A glycine on one of the target's strands has no side chain to offer, yet it meets the binder directly, backbone to backbone. Around it lie nonpolar side chains and several acidic ones. The target is an archaeal PemK/MazF family toxin from a type II toxin-antitoxin system, and the design is a 75-residue minibinder. All structures and binding effects described here are computed, and none has been measured.

Target sequence: MADEPAFERGHVIWHDGLFKTTARPWFVLSDDGHPFHGEEYLVAGVTTTQRPDAIELSETGWVVGGLPEPSYVSPWFVTTLKHADIDQGIGMVTDDLSATVCETVRTYLS

Starting binder sequence: MDEEFLRKLIRIAKKNGIKEAVIRRIEDGYELSIPNTIKGMPYKKQVPLSEENFPEVFEAYKKELEKNGIELVKR

Predicted complex (target, then binder):
Amino acid sequence: MADEPAFERGHVIWHDGLFKTTARPWFVLSDDGHPFHGEEYLVAGVTTTQRPDAIELSETGWVVGGLPEPSYVSPWFVTTLKHADIDQGIGMVTDDLSATVCETVRTYLS
Amino acid sequence: MDEEFLRKLIRIAKKNGIKEAVIRRIEDGYELSIPNTIKGMPYKKQVPLSEENFPEVFEAYKKELEKNGIELVKR
């Protein structure tokens, strides 16, 4: 049985939720090590508000795609999204940028 | 050659059983893509191909893709 392709760590996707806190771009943190990879993802919120310790999605950080305004990952703003709730893929970033985002998230957990 | 884009494209293609990548002429040059996208994810990017360098650069991309089981075609 063929499954729809999974998103991967470093992808940026859009979820159009009913609330302002969920209707935004999200950065995919998890990879195929996630027990429900392809169905669910750990993600970090993306915003246009620059705050201390937020990680810029710089022009050189995008491998493909992008966002229309300067955007930042909030590595403290982590949740789970279901694959079915992802509305659109936006792009993907470099491995170096992904590593920075994921490492920063990790520092908040241990 | 855009090595990071190619590496990521190959990884996605292998995980999803995609055996073909496409080079296509666009307004400002050439675009490399795989034919399958998920929810509009842009698995495509303009690559450093021109009419002048096409044979050499195309073969470099083709060699790397074929090493990974992916046929490169021009459209």
């Amino acid at each position: 049985m063929a499954d729809e392709p999974a998103f991967e760590r470093g992808h940026v996707i859009w979820h159009d939720g009913l609330f302002k806190t969920t209707a935004r771009p999200w950065f995919v943190l998890s990879d195929d090590g996630h027990p429900f990879h392809g169905e669910e993802y750990l993600v970090a919120g993306v915003t246009t508000t620059q705050r201390p310790d937020a990680i810029e999605l710089s022009e050189t950080g995008w491998v493909v795609g992008g966002l229309p305004e300067p955007s930042y990952v909030s590595p403290w703003f982590v949740t789970t999204l279901k694959h079915a709730d992802i509305d659109q893929g936006i792009g993907m970033v470099t491995d170096d940028l992904s590593a920075t985002v994921c490492e920063t998230v990790r520092t908040y957990l241990s | 050659m855009d090595e990071e884009f190619l590496r990521k494209l190959i990884r996605i293609a292998k995980k999803n059983g995609i055996k073909e990548a496409v080079i296509r002429r666009i307004e400002d040059g050439y675009e490399l893509s795989i034919p399958n996208t998920i929810k509009g994810m842009p698995y495509k990017k303009q690559v450093p191909l021109s009419e002048e360098n096409f044979p050499e650069v195309f073969e470099a991309y083709k060699k790397e893709l074929e090493k990974n089981g992916i046929e490169l075609v021009k459209r």

At the outset, the binder's first helix lies across target Val63, Met92 and Thr94, with salt bridges to Glu8 and Asp95. A binder loop covers target Pro5, Phe7 and the strand bearing that glycine, Gly89. Each candidate is compared with the parent sequence, meaning the best design so far.

The first candidate changes binder Met41 to Phe. The methionine sits in the loop, against target Phe7, His11, Gly89 and Gly91. The modelled interaction gets weaker, and the swap is dropped. The ring leaves Phe7 and reaches target Ile90 and Met92, while binder Ile12 and Pro42 lose their packing. The stiffer side chain may fit poorly among these particular neighbours.

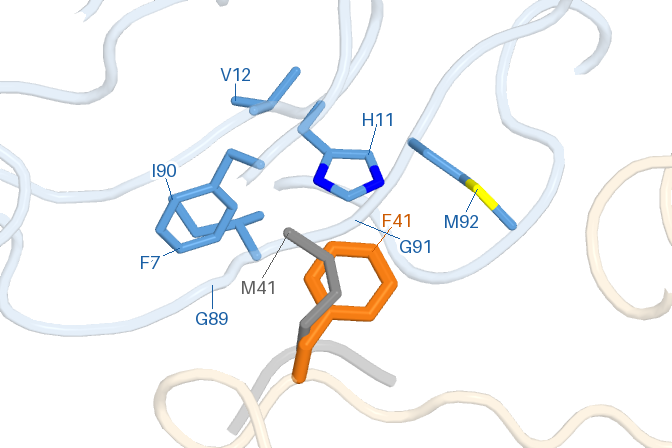
Binder Met41 to Phe, with the old side chain gray, the new one orange, and target residues including Phe7, His11 and Met92 blue. These views use one predicted model apiece and draw its polar contacts as dashes; a bond that most other predictions lack is treated as absent in the text.

Next come binder Lys8 to Val and Pro42 to Glu together. The helix lysine touches target Val63, Met92 and Thr94, hydrogen-bonds to the Val93 backbone and pairs with Asp95; the loop proline rests on target Ile90 and Gly91. The pair is expected to help, and both swaps enter the parent sequence. Val8 keeps Val63 and Met92, while Glu42 has no lasting contact. Binder Arg11 switches from target Glu8 to Asp95, and binder Tyr43 gains a hydrogen bond to target His11. Valine plausibly suits the nonpolar patch, though neither swap can be credited separately.

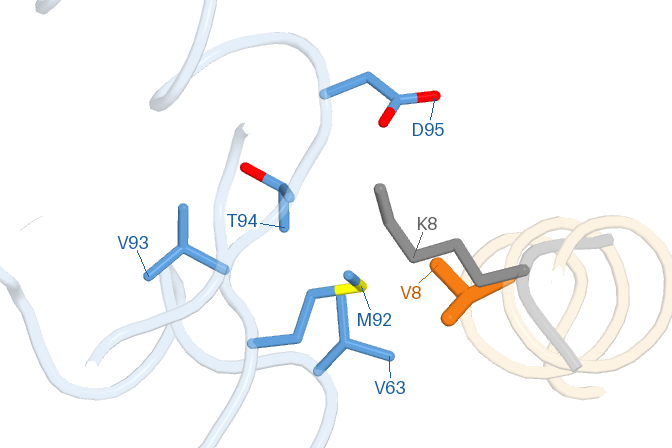
Binder Lys8 to Val, beside target Val63, Met92 and Asp95.

On the same helix, binder Arg7 to Lys is combined with Arg11 to Tyr. Arg7 only grazes target Asp95, whereas Arg11 forms a salt bridge with it. Predicted binding is much weaker, and the binder cannot be placed reliably. Losing the charge pair is a likely cause, since tyrosine is neutral, but the other swap may contribute.

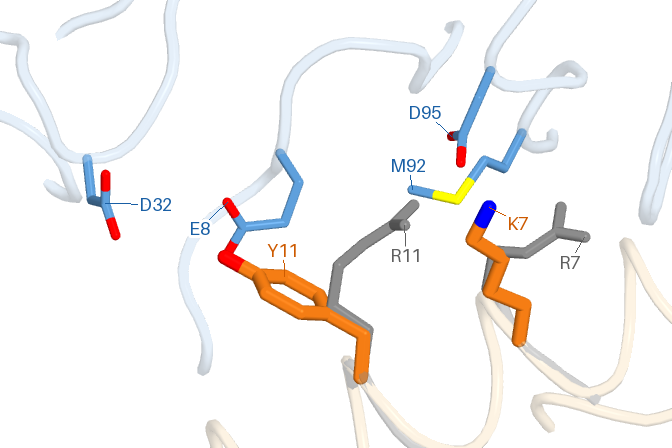
Binder Arg11 to Tyr and Arg7 to Lys, overlaid on the parent pose near target Glu8 and Asp95.

Binder Glu4 to Phe comes with Lys45 to Leu. The helix glutamate touches target Thr94 and hydrogen-bonds to the backbone of Asp95, despite their like charges. Lys45, on the third strand, hydrogen-bonds to the backbone of target Val63. These swaps are expected to hurt badly. No dependable bound arrangement emerges, perhaps because neither new side chain can form a hydrogen bond.

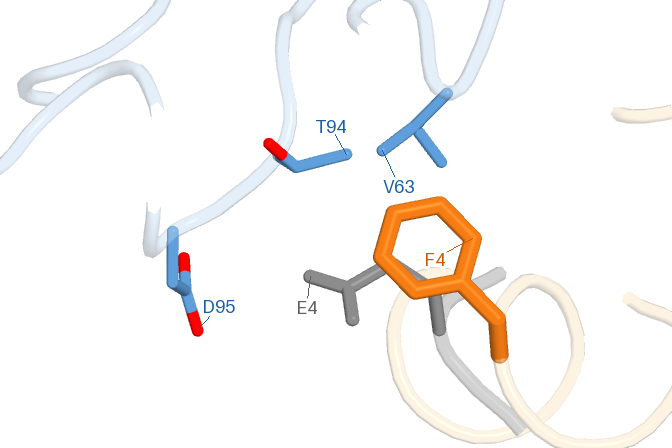
Binder Glu4 to Phe, overlaid on the parent pose by target Val63, Thr94 and Asp95.

Another candidate pairs binder Glu4 to Met with Lys45 to Leu, again replacing the partners of the target's Asp95 and Val63 backbones. The modelled interaction gets far weaker, with the binder's position uncertain. A flexible side chain fares like the aromatic one, which suggests that ring bulk is not the whole explanation. The shared leucine could account for both results.

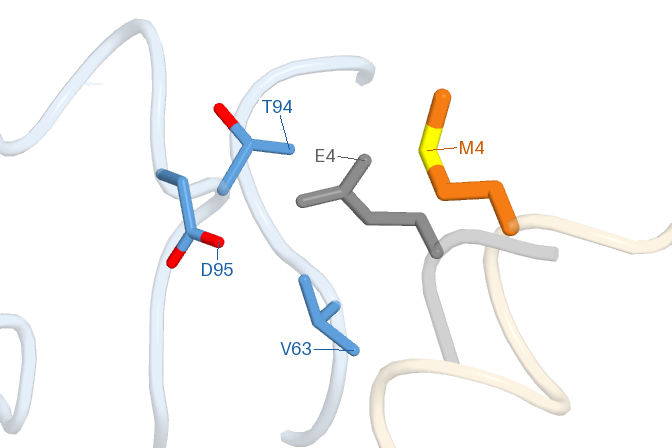
Binder Glu4 to Met, superimposed on the parent pose with target Val63, Thr94 and Asp95.

In the loop, binder Ile38 to Thr replaces a side chain lying against target Pro5, Ala6 and Phe7. Predicted binding is essentially unchanged, so isoleucine stays. Threonine touches the target's Glu4 and Phe7 and hydrogen-bonds to its Pro5 backbone, while binder Arg11 returns from Asp95 to Glu8. The new polar contact may offset the smaller nonpolar surface.

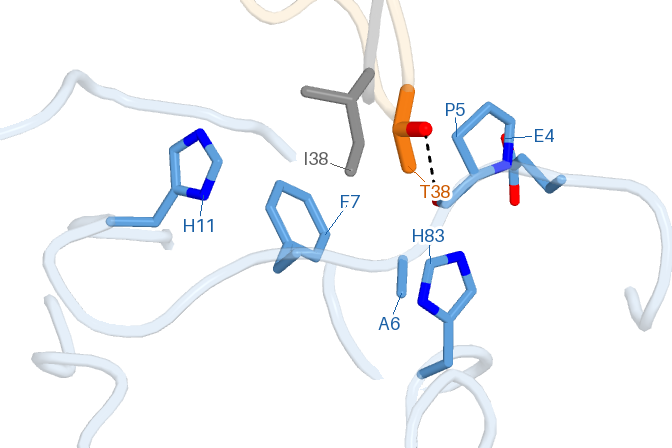
Binder Ile38 to Thr, alongside target Pro5, Ala6 and Phe7.

One position along, the swap is binder Lys39 to Ile. The lysine lies against target Phe7, His83, Ile86 and Gln88, hydrogen-bonds to the backbones of His83 and Ile86, and pairs its own backbone with Gly89. The modelled interaction weakens sharply. Isoleucine preserves the Gly89 bond but otherwise touches only target Asp87 and Gln88. This spot appears to need lysine's reach and its amino group, which can donate hydrogen bonds to backbone carbonyls.

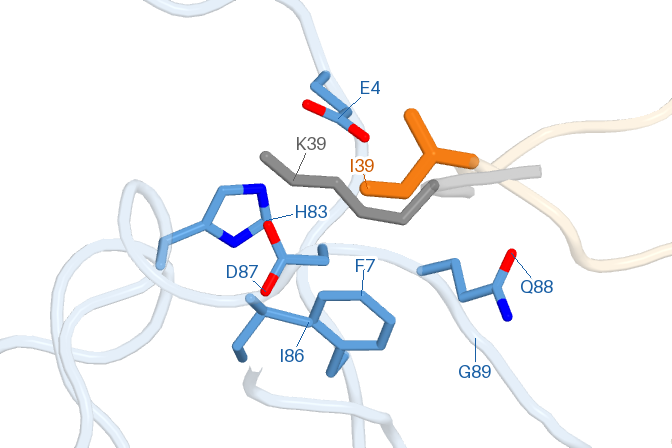
Binder Lys39 to Ile, among target Phe7, His83, Ile86, Gln88 and Gly89.

Two loop swaps follow, binder Asn36 to Ile and Met41 to Phe. The asparagine just brushes target Pro5, and the methionine now contacts target His11, Gly89, Ile90 and Gly91. The modelled interaction gets stronger, and both are carried forward. Ile36 settles against Pro5, while Phe41 keeps the methionine's contacts and adds target Val64. Extra nonpolar packing is the likely benefit. Phe41 alone is unfavorable in the starting design, so either its changed surroundings matter or Ile36 supplies the gain.

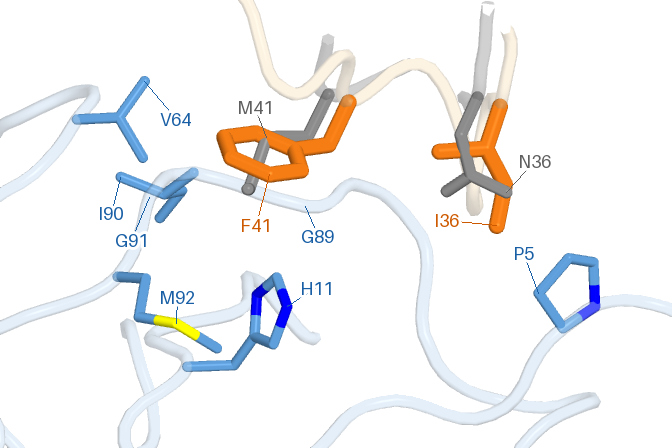
Binder Met41 to Phe and Asn36 to Ile, with target Pro5, His11, Val64 and Gly91.

Back on the helix, binder Ile12 to Ala shortens a side chain that touches target Glu8. This is expected to help, and alanine joins the parent sequence. It makes no persistent target contact, while binder Phe41 trades target Ile90 for Met92. Removing nonpolar bulk beside a carboxylate may let the interface settle, although the contacts give no clear explanation.

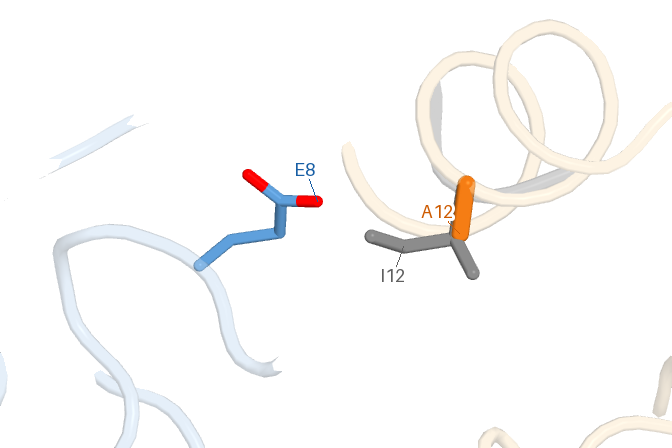
Binder Ile12 to Ala, next to target Glu8.

Binder Glu42 to Lys reverses the charge of a loop residue that hardly reaches target Val64. The modelled interaction holds about level, and glutamate is retained. Lysine is just as marginal a contact, so the sign of the charge probably matters little here.

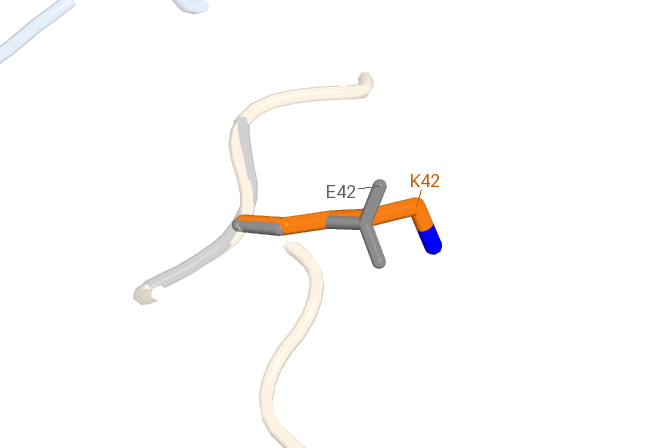
Binder Glu42 to Lys, with no target residue near enough to be drawn.

Binder Ile38 to Lys is tried with Ser50 to Phe. Ile38 rests on target Pro5 and Phe7, while Ser50, in another loop, has no regular target partner. Together they are expected to hurt considerably. Lys38 keeps both contacts and adds a hydrogen bond to the target's Ala6 backbone, and Phe50 stays unengaged. Elsewhere, binder Phe41 and Lys45 lose packing against target Met92 and Val63, respectively. A charge on a nonpolar patch could be costly, as could a ring that disturbs the binder's fold.

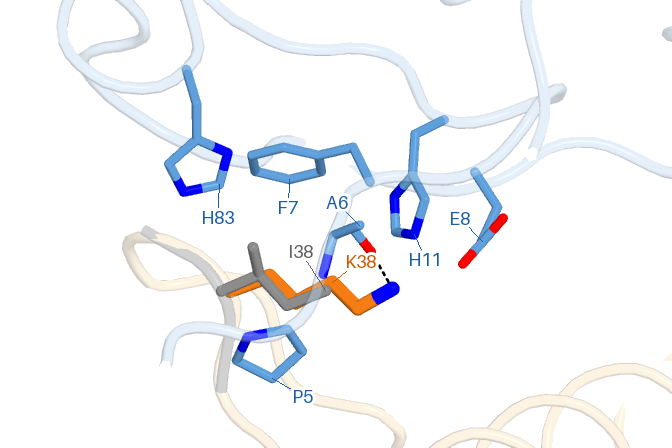
Binder Ile38 to Lys, near target Pro5, Ala6 and Phe7.

Early in the helix, binder Phe5 to Glu replaces a ring covering target Val63 and Val64. The result is a much weaker modelled interaction. Glutamate reaches only Val63, and binder Phe41 comes away from target Met92. The two valines offer a carboxylate nothing in return for the water it sheds, which probably explains the loss.

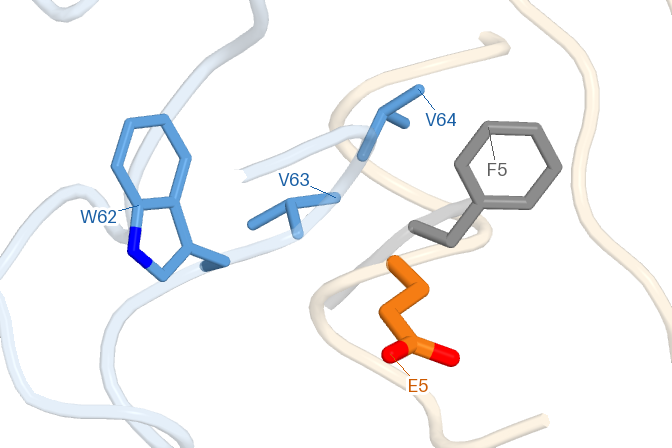
Binder Phe5 to Glu, facing target Trp62, Val63 and Val64.

The next candidate carries binder Asn16 to Ile in the helix and Ile38 to Trp in the loop. Both original residues touch target Pro5, and Ile38 also meets Phe7. Predicted binding falls steeply, leaving no trustworthy complex to inspect. Tryptophan may be too large for a spot that accepts isoleucine or threonine, but the helix swap cannot be ruled out.

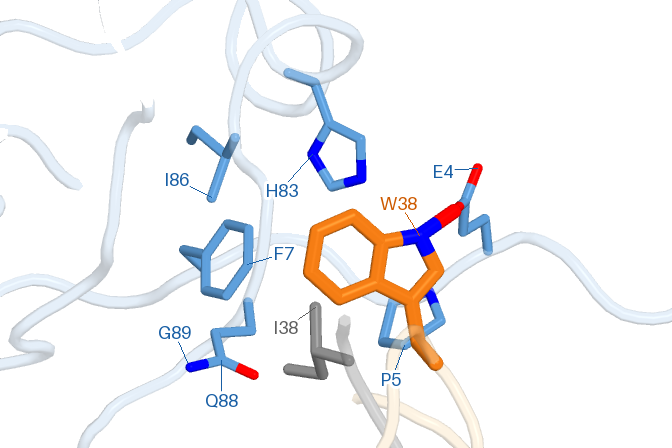
Binder Ile38 to Trp, overlaid on the parent pose near target Pro5, Phe7 and His83.

Binder Arg11 to His alters the helix residue that pairs with target Asp95. The swap is expected to hurt greatly. The binder shifts, and its new histidine lies against target Gly66, Leu67 and Pro68, hydrogen-bonding to the Leu67 backbone. Binder Lys15, Phe41 and Lys45 all lose some packing. Histidine is shorter and mostly neutral, so, in line with the tyrosine candidate, the arginine's salt bridge seems to help position the helix.

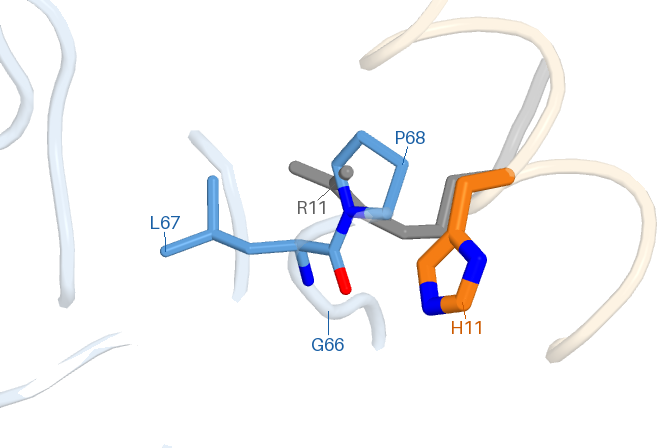
Binder Arg11 to His, with the old binder laid onto the new pose beside target Gly66, Leu67 and Pro68.

Binder Glu4 to Asp accompanies Phe41 to Asn. Glu4 currently touches target Val63 and Thr94 and bonds to the Asp95 backbone; Phe41 spans target His11, Val64, Gly89, Gly91 and Met92. The modelled interaction gets weaker. Asp4 retains only Thr94, and Asn41 touches Gly89 and hydrogen-bonds to His11. Both smaller side chains cover less of the target, and the new bond apparently does not make up the difference.

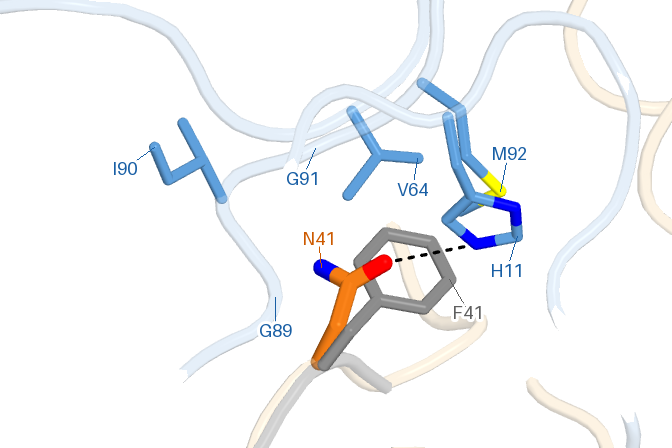
Binder Phe41 to Asn, among target His11, Val64, Gly89 and Met92.

The same binder positions then take Glu4 to Lys and Phe41 to Trp, replacing the acid near target Asp95 and the ring over target Gly89 and Gly91. A large loss of binding is predicted, and no convincing placement is found. Lysine might have been attracted to Asp95, but it may forfeit the backbone hydrogen bond, or the larger ring may crowd the strand.

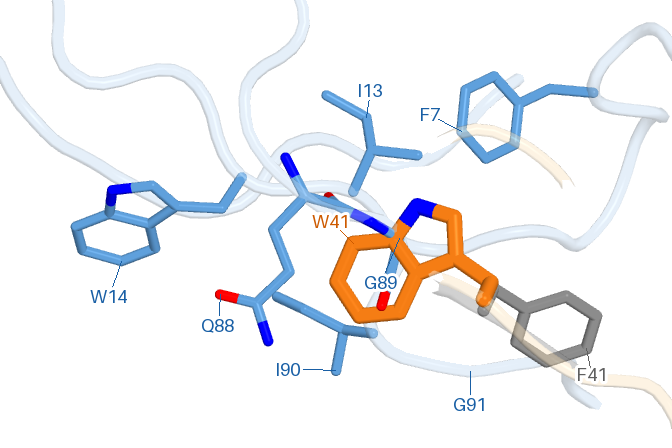
Binder Phe41 to Trp, superimposed on the parent pose with target Phe7, Gly89, Ile90 and Gly91.

Binder Lys15 to Tyr changes a helix residue that forms salt bridges with target Glu8 and Asp32. This is expected to hurt, and the lysine stays. Tyrosine leans on Asp32 but cannot supply either charge pair. Binder Arg11 and Tyr43 pick up polar contacts with Glu8, apparently too little to replace a positive charge between the two acids.

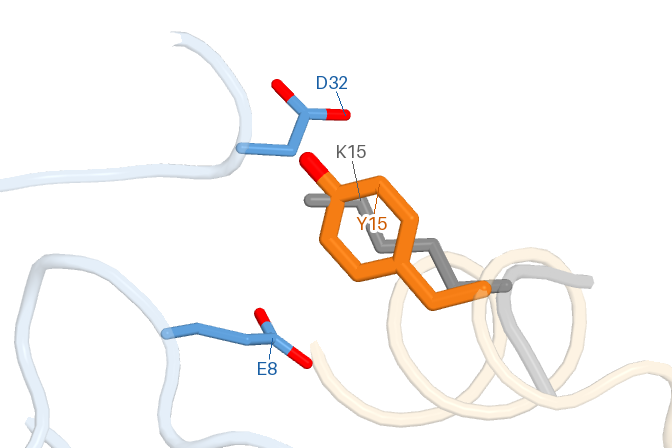
Binder Lys15 to Tyr, beside target Glu8 and Asp32.

The best design overall carries Lys8 to Val, Ile12 to Ala, Asn36 to Ile, Met41 to Phe and Pro42 to Glu. Its modelled interaction is far stronger than that of the starting design, and its interface is predicted with confidence.

Final binder sequence: MDEEFLRVLIRAAKKNGIKEAVIRRIEDGYELSIPITIKGFEYKKQVPLSEENFPEVFEAYKKELEKNGIELVKR

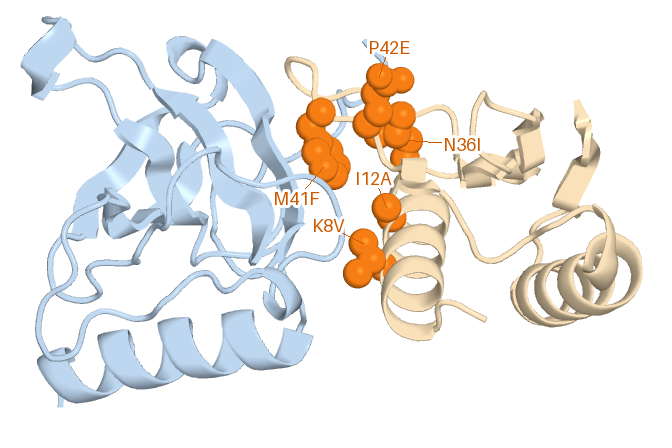
The whole final complex, with the target pale blue, the binder pale orange, and side chains that differ from the start as orange spheres.

Against this target, the predictions favor long, positively charged side chains at three binder positions. Arg11 pairs with target Asp95, Lys15 bridges target Glu8 and Asp32, and Lys39 reaches the target's His83 and Ile86 backbones while its own backbone meets Gly89. Binder Glu4 and Lys45, which also bond to target backbone, appear worth keeping, although they are only changed in paired swaps.

Between these polar anchors, the predictions favor nonpolar side chains of fitting size. Binder Phe5 covers target Val63 and Val64, with binder Val8 alongside. Binder Ile36 and Ile38 meet target Pro5, and threonine serves about equally at position 38. Binder Phe41 lies over the target's strand glycines, though its value may depend on the surrounding swaps. Alanine is preferred to isoleucine at binder position 12, and position 42 tolerates either charge.

The computed results argue most directly against removing the three positive anchors or placing an acid on the target's valine pair. Less certainly, because other swaps come with them, they also discourage lysine or tryptophan at binder position 38 and asparagine or tryptophan at position 41.